Substitutions in a minibinder against a Bacillota IDEAL domain-containing protein

Target, an IDEAL domain-containing protein from Bacillota (possibly one domain of it): MFNQQEYINSFIRDNYKTIKLRIRNDNKLIMNKLSKVDNINRYLTNLILNDIYANRSYNYINNDVQIDFELSNTMKDLVDKAEEADLLGDYGLYMNIADAIDSQAKKETTNHLISETEWKKLVRRYTL

Starting binder: DIIDEFLEYLKREGFDAIISARLFRKFVRKAAEGLSPEEKNDFYREAHIKFKKFLKEEEEAEEQ

A model of the two together, with the target as the first chain:
């Protein structure tokens, strides 16, 4: 008999390290920030990775190109995948997704869904 | 240093960001041939950092 809960618990145990955080619930700055994050594990993992790379004497590139226009559902999915690849440190995957973002943006520009300026913003933000 | 040389080439040619990114990805894939998987990802990471800096510098130069 398959027990979905036992399967999920075993998978997590075999593939993840669990760390407990205790945060004071009266710390409104932290509680407000965490309430707006849709994936706390991904958010914290990214913060830790950024700290690790800052200590390796790399020139950190501030990625300040702002995506200030509505993204199609297809483009949102690609952007989410690029952000995840960056979090994982898989820059071969990131480069492949950057190609896909460029191709999708060209298609959307051709179909008048976004402008050439918006296409360039996507390429400048998601590149390798 | 091969990445720096290619970025100098892109700067001299003056390609826009879309063309530069396409050429750079092609260059990076070609330059990484023969590297082990670990070496490839290290090379891709260095390329990523350097190219984002290149694009930021090009954007600032366009503002004169």
């Amino acid at each position: 008999m398959f027990n979905q809960q036992e399967y999920i618990n075993s998978f997590i145990r075999d593939n993840y390290k669990t760390i407990k955080l205790r945060i004071r619930n009266d710390n409104k700055l932290i509680m407000n920030k965490l309430s707006k994050v849709d994936n706390i594990n991904r958010y914290l993992t990214n913060l830790i990775l950024n700290d690790i790379y800052a200590n390796r004497s790399y020139n950190y590139i501030n990625n300040d190109v702002q995506i200030d226009f509505e993204l199609s559902n297809t483009m949102k999915d690609l952007v989410d995948k690029a952000e995840e690849a960056d979090l994982l440190g898989d820059y071969g995957l990131y480069m492949n997704i950057a190609d896909a973002i460029d191709s999708q943006a060209k298609k959307e520009t051709t179909n008048h869904l976004i402008s050439e300026t918006e296409w360039k913003k996507l390429v400048r933000r998601y590149t390798l | 240093d091969i990445i720096d040389e290619f970025l100098e080439y892109l700067k001299r040619e003056g390609f826009d960001a879309i063309i530069s990114a396409r050429l750079f990805r092609k260059f990076v894939r070609k330059a990484a041939e023969g590297l082990s998987p670990e070496e490839k990802n290290d090379f891709y990471r260095e390329a990523h950092i350097k190219f984002k800096k290149f694009l930021k510098e090009e954007e600032e130069a366009e503002e004169q």

Nothing here was measured; all structures and binding effects are computational predictions.

Candidate 1 changed binder Ala21 to Ser, Arg22 to Ala, Val28 to Ala and Arg45 to His. On the target, Ala21 had grazed Val123 and Thr127, Arg22 had paired with Asp102, Val28 had met Met95, and Arg45 had lain against Tyr53 and Tyr91. The set made for an essentially unchanged binder in the prediction and was dropped. Ser21 hydrogen-bonded to Thr127, perhaps offsetting the lost salt bridge and reduced packing.

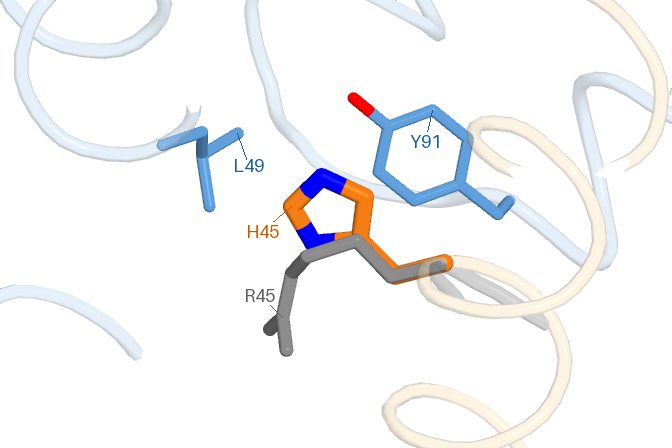
Arg45 to His near target Leu49 and Tyr91, old binder overlaid on the new pose, with the old side chain gray, the new orange and target residues blue. Throughout, dashed lines are the polar contacts of just the one model drawn; only those that persist from model to model count as bonds in the text.

Candidate 2 changed Ala17 to Arg, Arg45 to Pro, Leu55 to Phe and Glu59 to Gln. Ala17, Leu55 and, faintly, Glu59 had touched target Arg124, and Arg45 the two tyrosines. Together they were a predicted loss for binding. The binder shifted, Arg17 sat near the like-charged Arg124, and Pro45 made no lasting contact. Repulsion or a proline-strained helix could have been responsible.

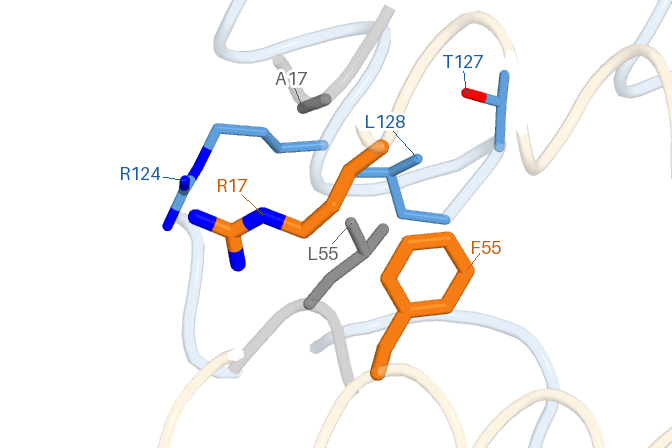
Ala17 to Arg and Leu55 to Phe, with target Arg124, Thr127 and Leu128.

Candidate 3 changed Phe24 to Met, on the binder's second helix against target Leu128. With methionine in place, predicted binding rose, and this became the best design so far. Met24 kept that contact, binder Phe51 also reached Leu128, and binder Arg25 hydrogen-bonded to the target's Thr127 backbone, although contacts with target Tyr53 and Ile61 disappeared. The flexible side chain may have let the target's tail settle closer.

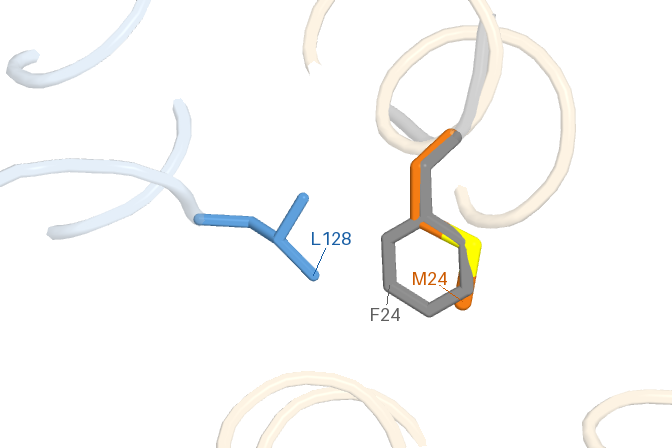
Phe24 to Met beside target Leu128.

Candidate 4 changed Arg45 to Lys, on the third helix against target Tyr91. The binder was expected to bind about as before, and the substitution was set aside. Lysine also rested on the ring, probably because its hydrocarbon stem served as well as arginine's.

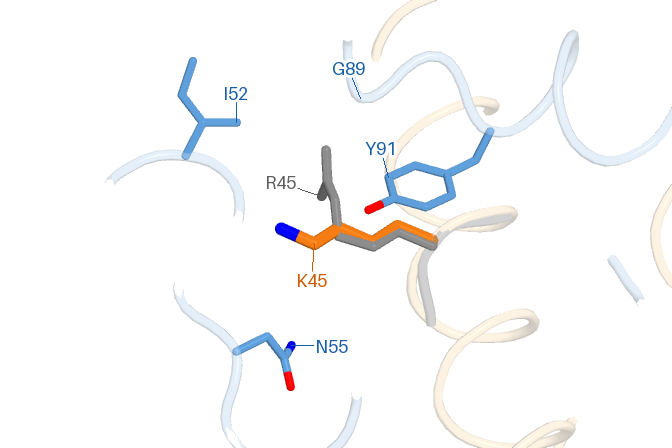
Arg45 to Lys, with target Ile52, Asn55, Gly89 and Tyr91.

Candidate 5 changed Ala21 to Leu, where alanine had only brushed target Val123 and Leu128. This made for a much worse binder in the prediction. No reliable binding arrangement emerged. Since serine had been accommodated, the space probably admitted only small side chains.

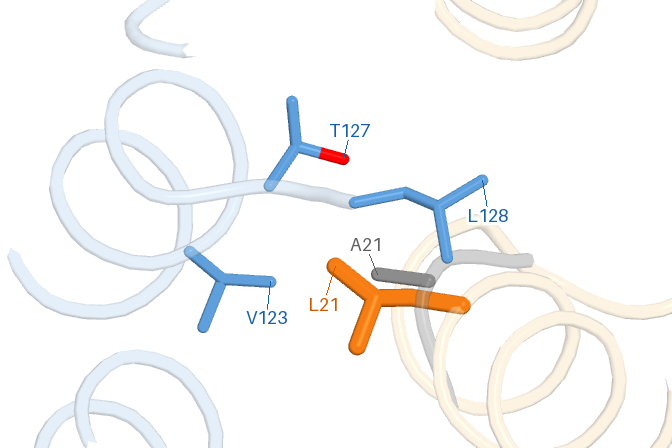
Ala21 to Leu, with target Val123, Thr127 and Leu128.

Candidate 6 changed Arg29 to His, Tyr44 to Phe, Leu55 to Asp and Glu59 to Gln. Arg29 had engaged target Met95, Asn96 and Asp99, Tyr44 had covered Tyr91, Gly92 and Met95, and the other two had adjoined Arg124. The combination was a large predicted loss for binding. His29 lacked the Asp99 salt bridge, while Phe44 kept its packing and Asp55 paired with Arg124. The missing bridge may have contributed, but the contacts did not explain so steep a drop.

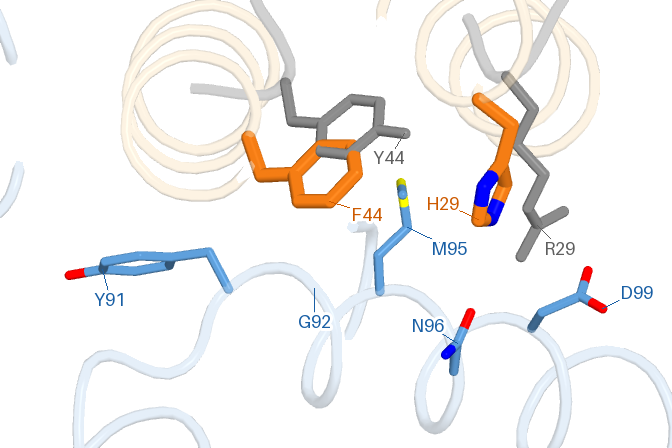
Tyr44 to Phe and Arg29 to His, with target Tyr91, Gly92, Met95, Asn96 and Asp99.

Candidate 7 changed His48 to Asn. The histidine had nestled among target Tyr91, Tyr94 and Leu128, hydrogen-bonding to the Leu128 backbone. With asparagine in place, computed binding stayed about level, and histidine was retained. Asn48 gave up the packing but preserved the hydrogen bond, which may have been the more useful interaction.

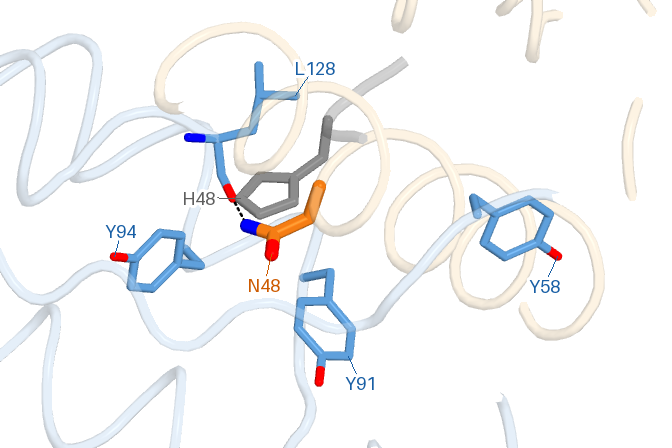
His48 to Asn, with target Tyr58, Tyr91, Tyr94 and Leu128.

Candidate 8 changed Ala17 to Gly, removing a methyl group that had rested against target Lys120 and Arg124. The binder was now predicted to bind less readily. Gly17 only skimmed Val123 and Arg124, so lost packing was a likely cause, perhaps along with glycine's tendency to loosen helices.

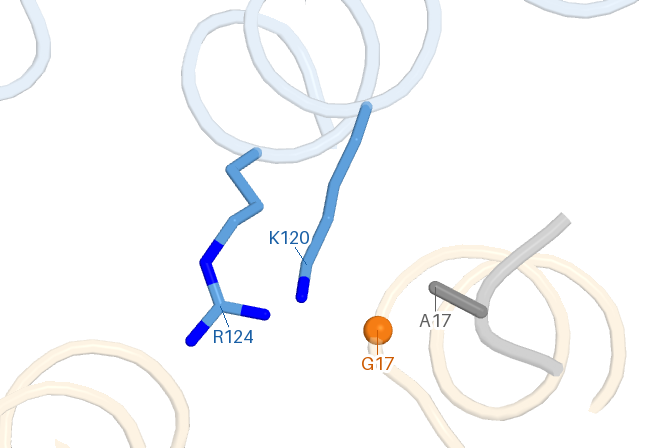
Ala17 to Gly, with target Lys120 and Arg124.

Candidate 9 changed Arg29 to Lys. The arginine had leaned on target Met95, hydrogen-bonded to Asn96 and formed a salt bridge with Asp99. Against the target, lysine made for a worse modelled binder. It kept only the Met95 contact, suggesting that reaching both polar partners took arginine's long, forked side chain as well as its charge.

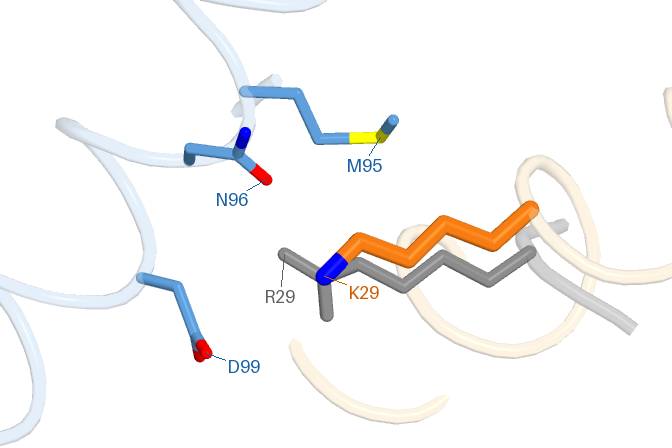
Arg29 to Lys, with target Met95, Asn96 and Asp99.

Candidate 10 changed Asn41 to Thr, replacing a third-helix amide that had hydrogen-bonded to the target backbone at Gly89 and Tyr91. This was a predicted loss for binding. Thr41 made no persistent contact, presumably being too short to reach that backbone.

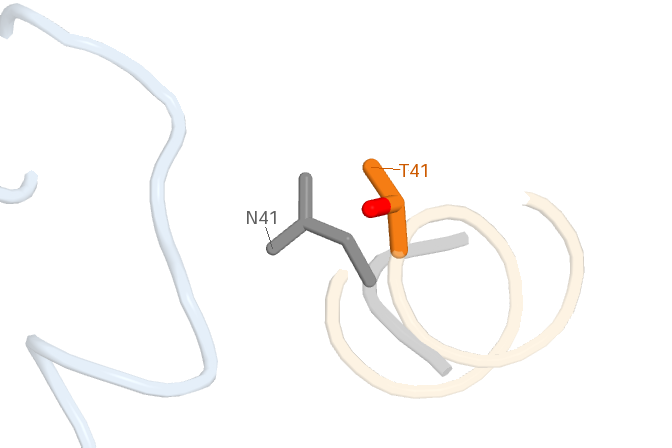
Asn41 to Thr, old binder overlaid on the new pose, with no target residue near enough to draw.

Candidate 11 changed Glu59 to Arg, near the binder's C-terminus, where glutamate had just grazed target Arg124. With the charge reversed, predicted binding stayed roughly level, and the substitution was not kept. Arg59 lay near Arg124, but at this edge it could probably avoid much of the repulsion.

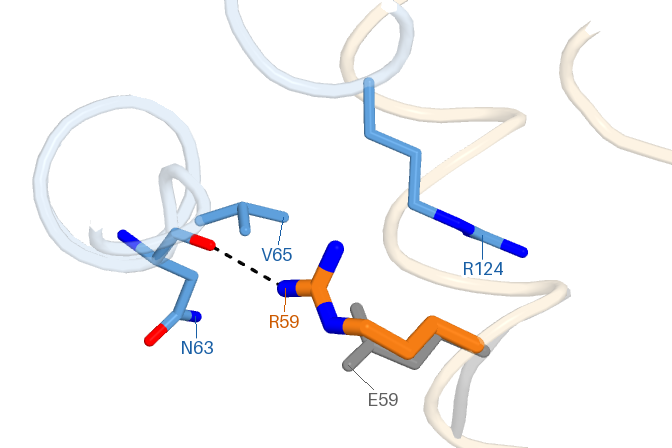
Glu59 to Arg, old binder overlaid on the new pose, with target Asn63, Val65 and Arg124.

Candidate 12 changed Ile18 to Met, Arg25 to Met, Arg45 to Tyr and Lys52 to Trp. On the target, Ile18 had met Trp119, Lys120 and Val123, Arg25 had salt-bridged Asp99 and Asp102 amid broad packing, Arg45 had touched Tyr91, and Lys52 had bonded to the Arg125 backbone. The binder was now expected to bind far less readily. It had no dependable placement on the target. Losing Arg25's charge was a plausible cause, though inseparable from the added bulk elsewhere.

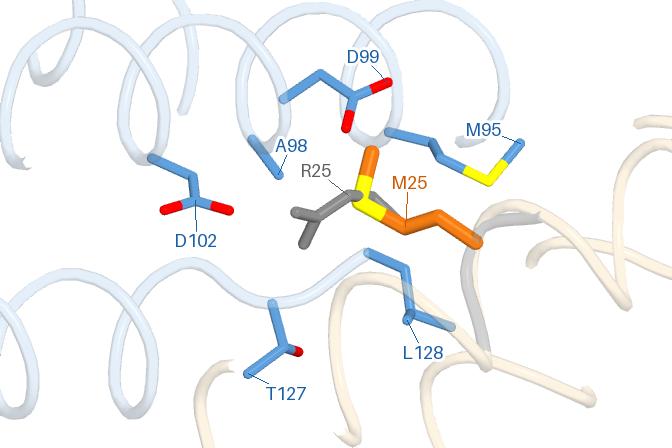
Arg25 to Met, overlaid on the earlier design's pose, with target Met95, Ala98, Asp99, Asp102, Thr127 and Leu128.

Candidate 13 changed Lys52 to Asn alone, at the third-helix position that had hydrogen-bonded to the target's Arg125 backbone. This made for a better predicted binder and became the best design so far, with Met24 carried along. Asn52 hydrogen-bonded to target Asn63 and Thr127, while binder Ala17 and Leu55 loosened their hold on Arg124. The short, neutral amide probably helped by linking two target loops without placing positive charge near the arginines.

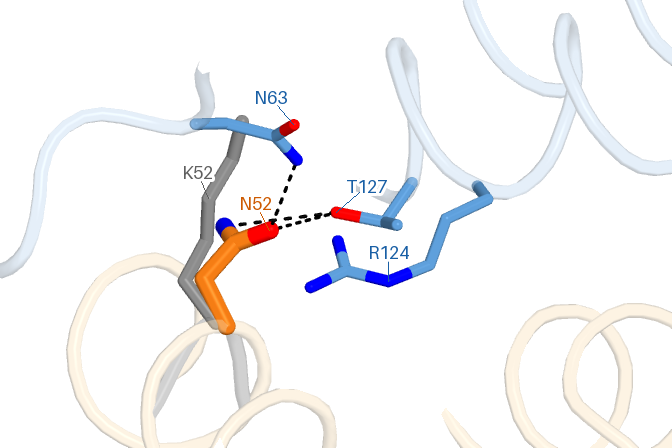
Lys52 to Asn, old binder overlaid on the new pose, with target Asn63, Arg124 and Thr127.

Candidate 14 changed Ala17 to Val, Ile18 to Val, Arg45 to Lys and Glu62 to Ala. By then Ala17 only brushed target Val123 and Arg124, Ile18 lay against Trp119, Lys120 and Val123, Arg45 met Leu49 and Tyr91, and Glu62 had no stable partner. The set was a predicted gain for binding, and all four joined the best design so far. Val17 pressed against Lys120 and Arg124, Val18 kept isoleucine's partners, Lys45 stayed on Tyr91, and Ala62 remained free. Fuller packing at position 17 would fit the glycine result, but no single substitution could be credited.

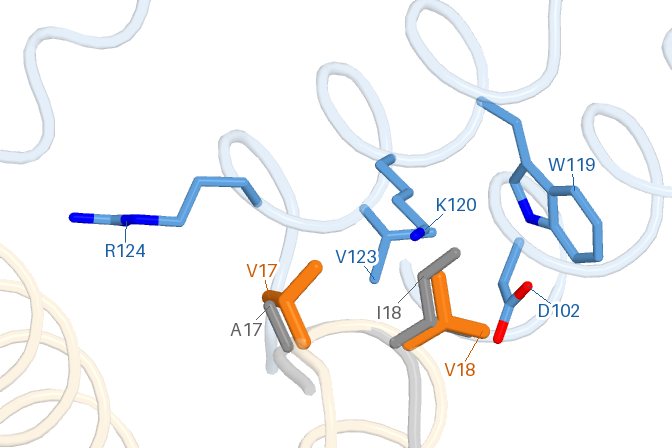
Ile18 to Val and Ala17 to Val, with target Asp102, Trp119, Lys120, Val123 and Arg124.

Candidate 15 changed Arg22 to Ser, where arginine had paired with target Asp102 despite nearby Lys106. With serine in place, computed binding fell. Ser22 scarcely reached Asp102, the binder shifted, and its Asn41 lost both hydrogen bonds to the target backbone. The salt bridge may have steadied this design's position, although its loss had been tolerated with alanine among candidate 1's substitutions.

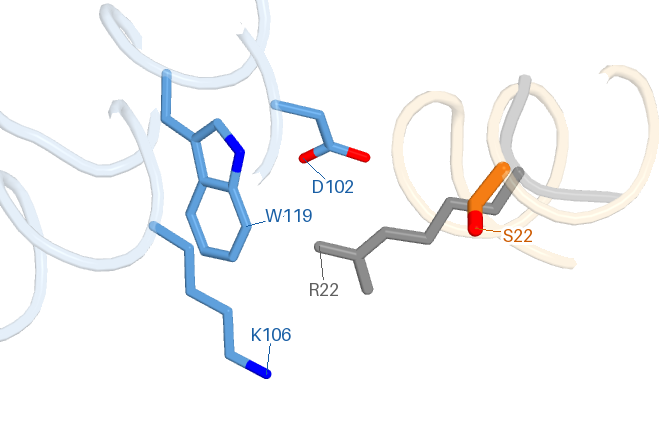
Arg22 to Ser, with target Asp102, Lys106 and Trp119.

Candidate 16 changed Tyr44 to Asn, replacing the ring that had lain across target Tyr91, Gly92 and Met95. The binder was now predicted to bind much less readily. Asn44 held only Tyr91, the binder moved, and Asn41 again lost its hydrogen bonds. A broad ring probably filled the hollow over Gly92 as a small amide could not; phenylalanine had kept those contacts, albeit in a candidate that fared poorly.

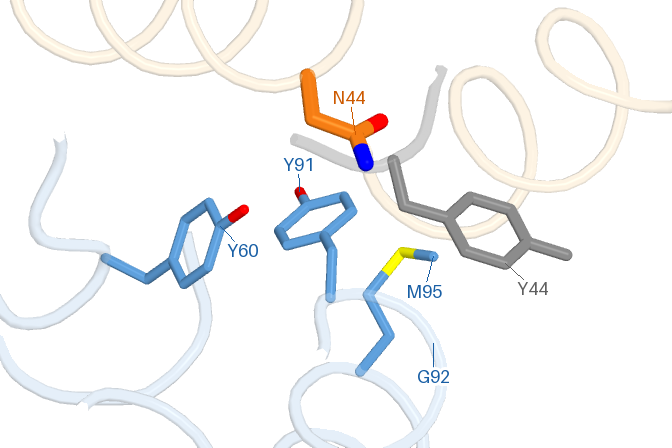
Tyr44 to Asn, with target Tyr60, Tyr91, Gly92 and Met95.

The best design overall was candidate 14, predicted to bind far better than the start, with a confidently modelled interface. It carried Ala17 to Val, Ile18 to Val, Phe24 to Met, Arg45 to Lys, Lys52 to Asn and Glu62 to Ala.

Final binder: DIIDEFLEYLKREGFDVVISARLMRKFVRKAAEGLSPEEKNDFYKEAHIKFNKFLKEEEEAAEQ

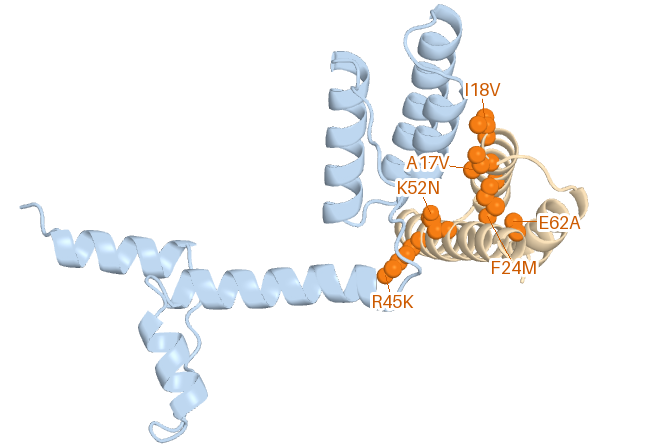
The final complex, with the target pale blue, the binder pale orange and side chains differing from the start as orange spheres.

Against this target, the predictions favored arginines at binder positions 22, 25 and 29 facing target Asp99 and Asp102, though Arg25 was never changed alone. They favored tyrosine at 44 over target Tyr91, Gly92 and Met95, with asparagine at 41 bonding to the neighboring backbone. The target's tail was best met by methionine at 24 against Leu128 and asparagine at 52 between Asn63 and Thr127, while compact hydrophobic residues at 17 and 18 suited the stretch from Trp119 to Arg124. Positions 45, 48 and 59 tolerated the single substitutions tried. The changes to avoid were bulk at 21, glycine at 17, serine at 22, lysine at 29, threonine at 41 and a small polar residue in place of the ring at 44.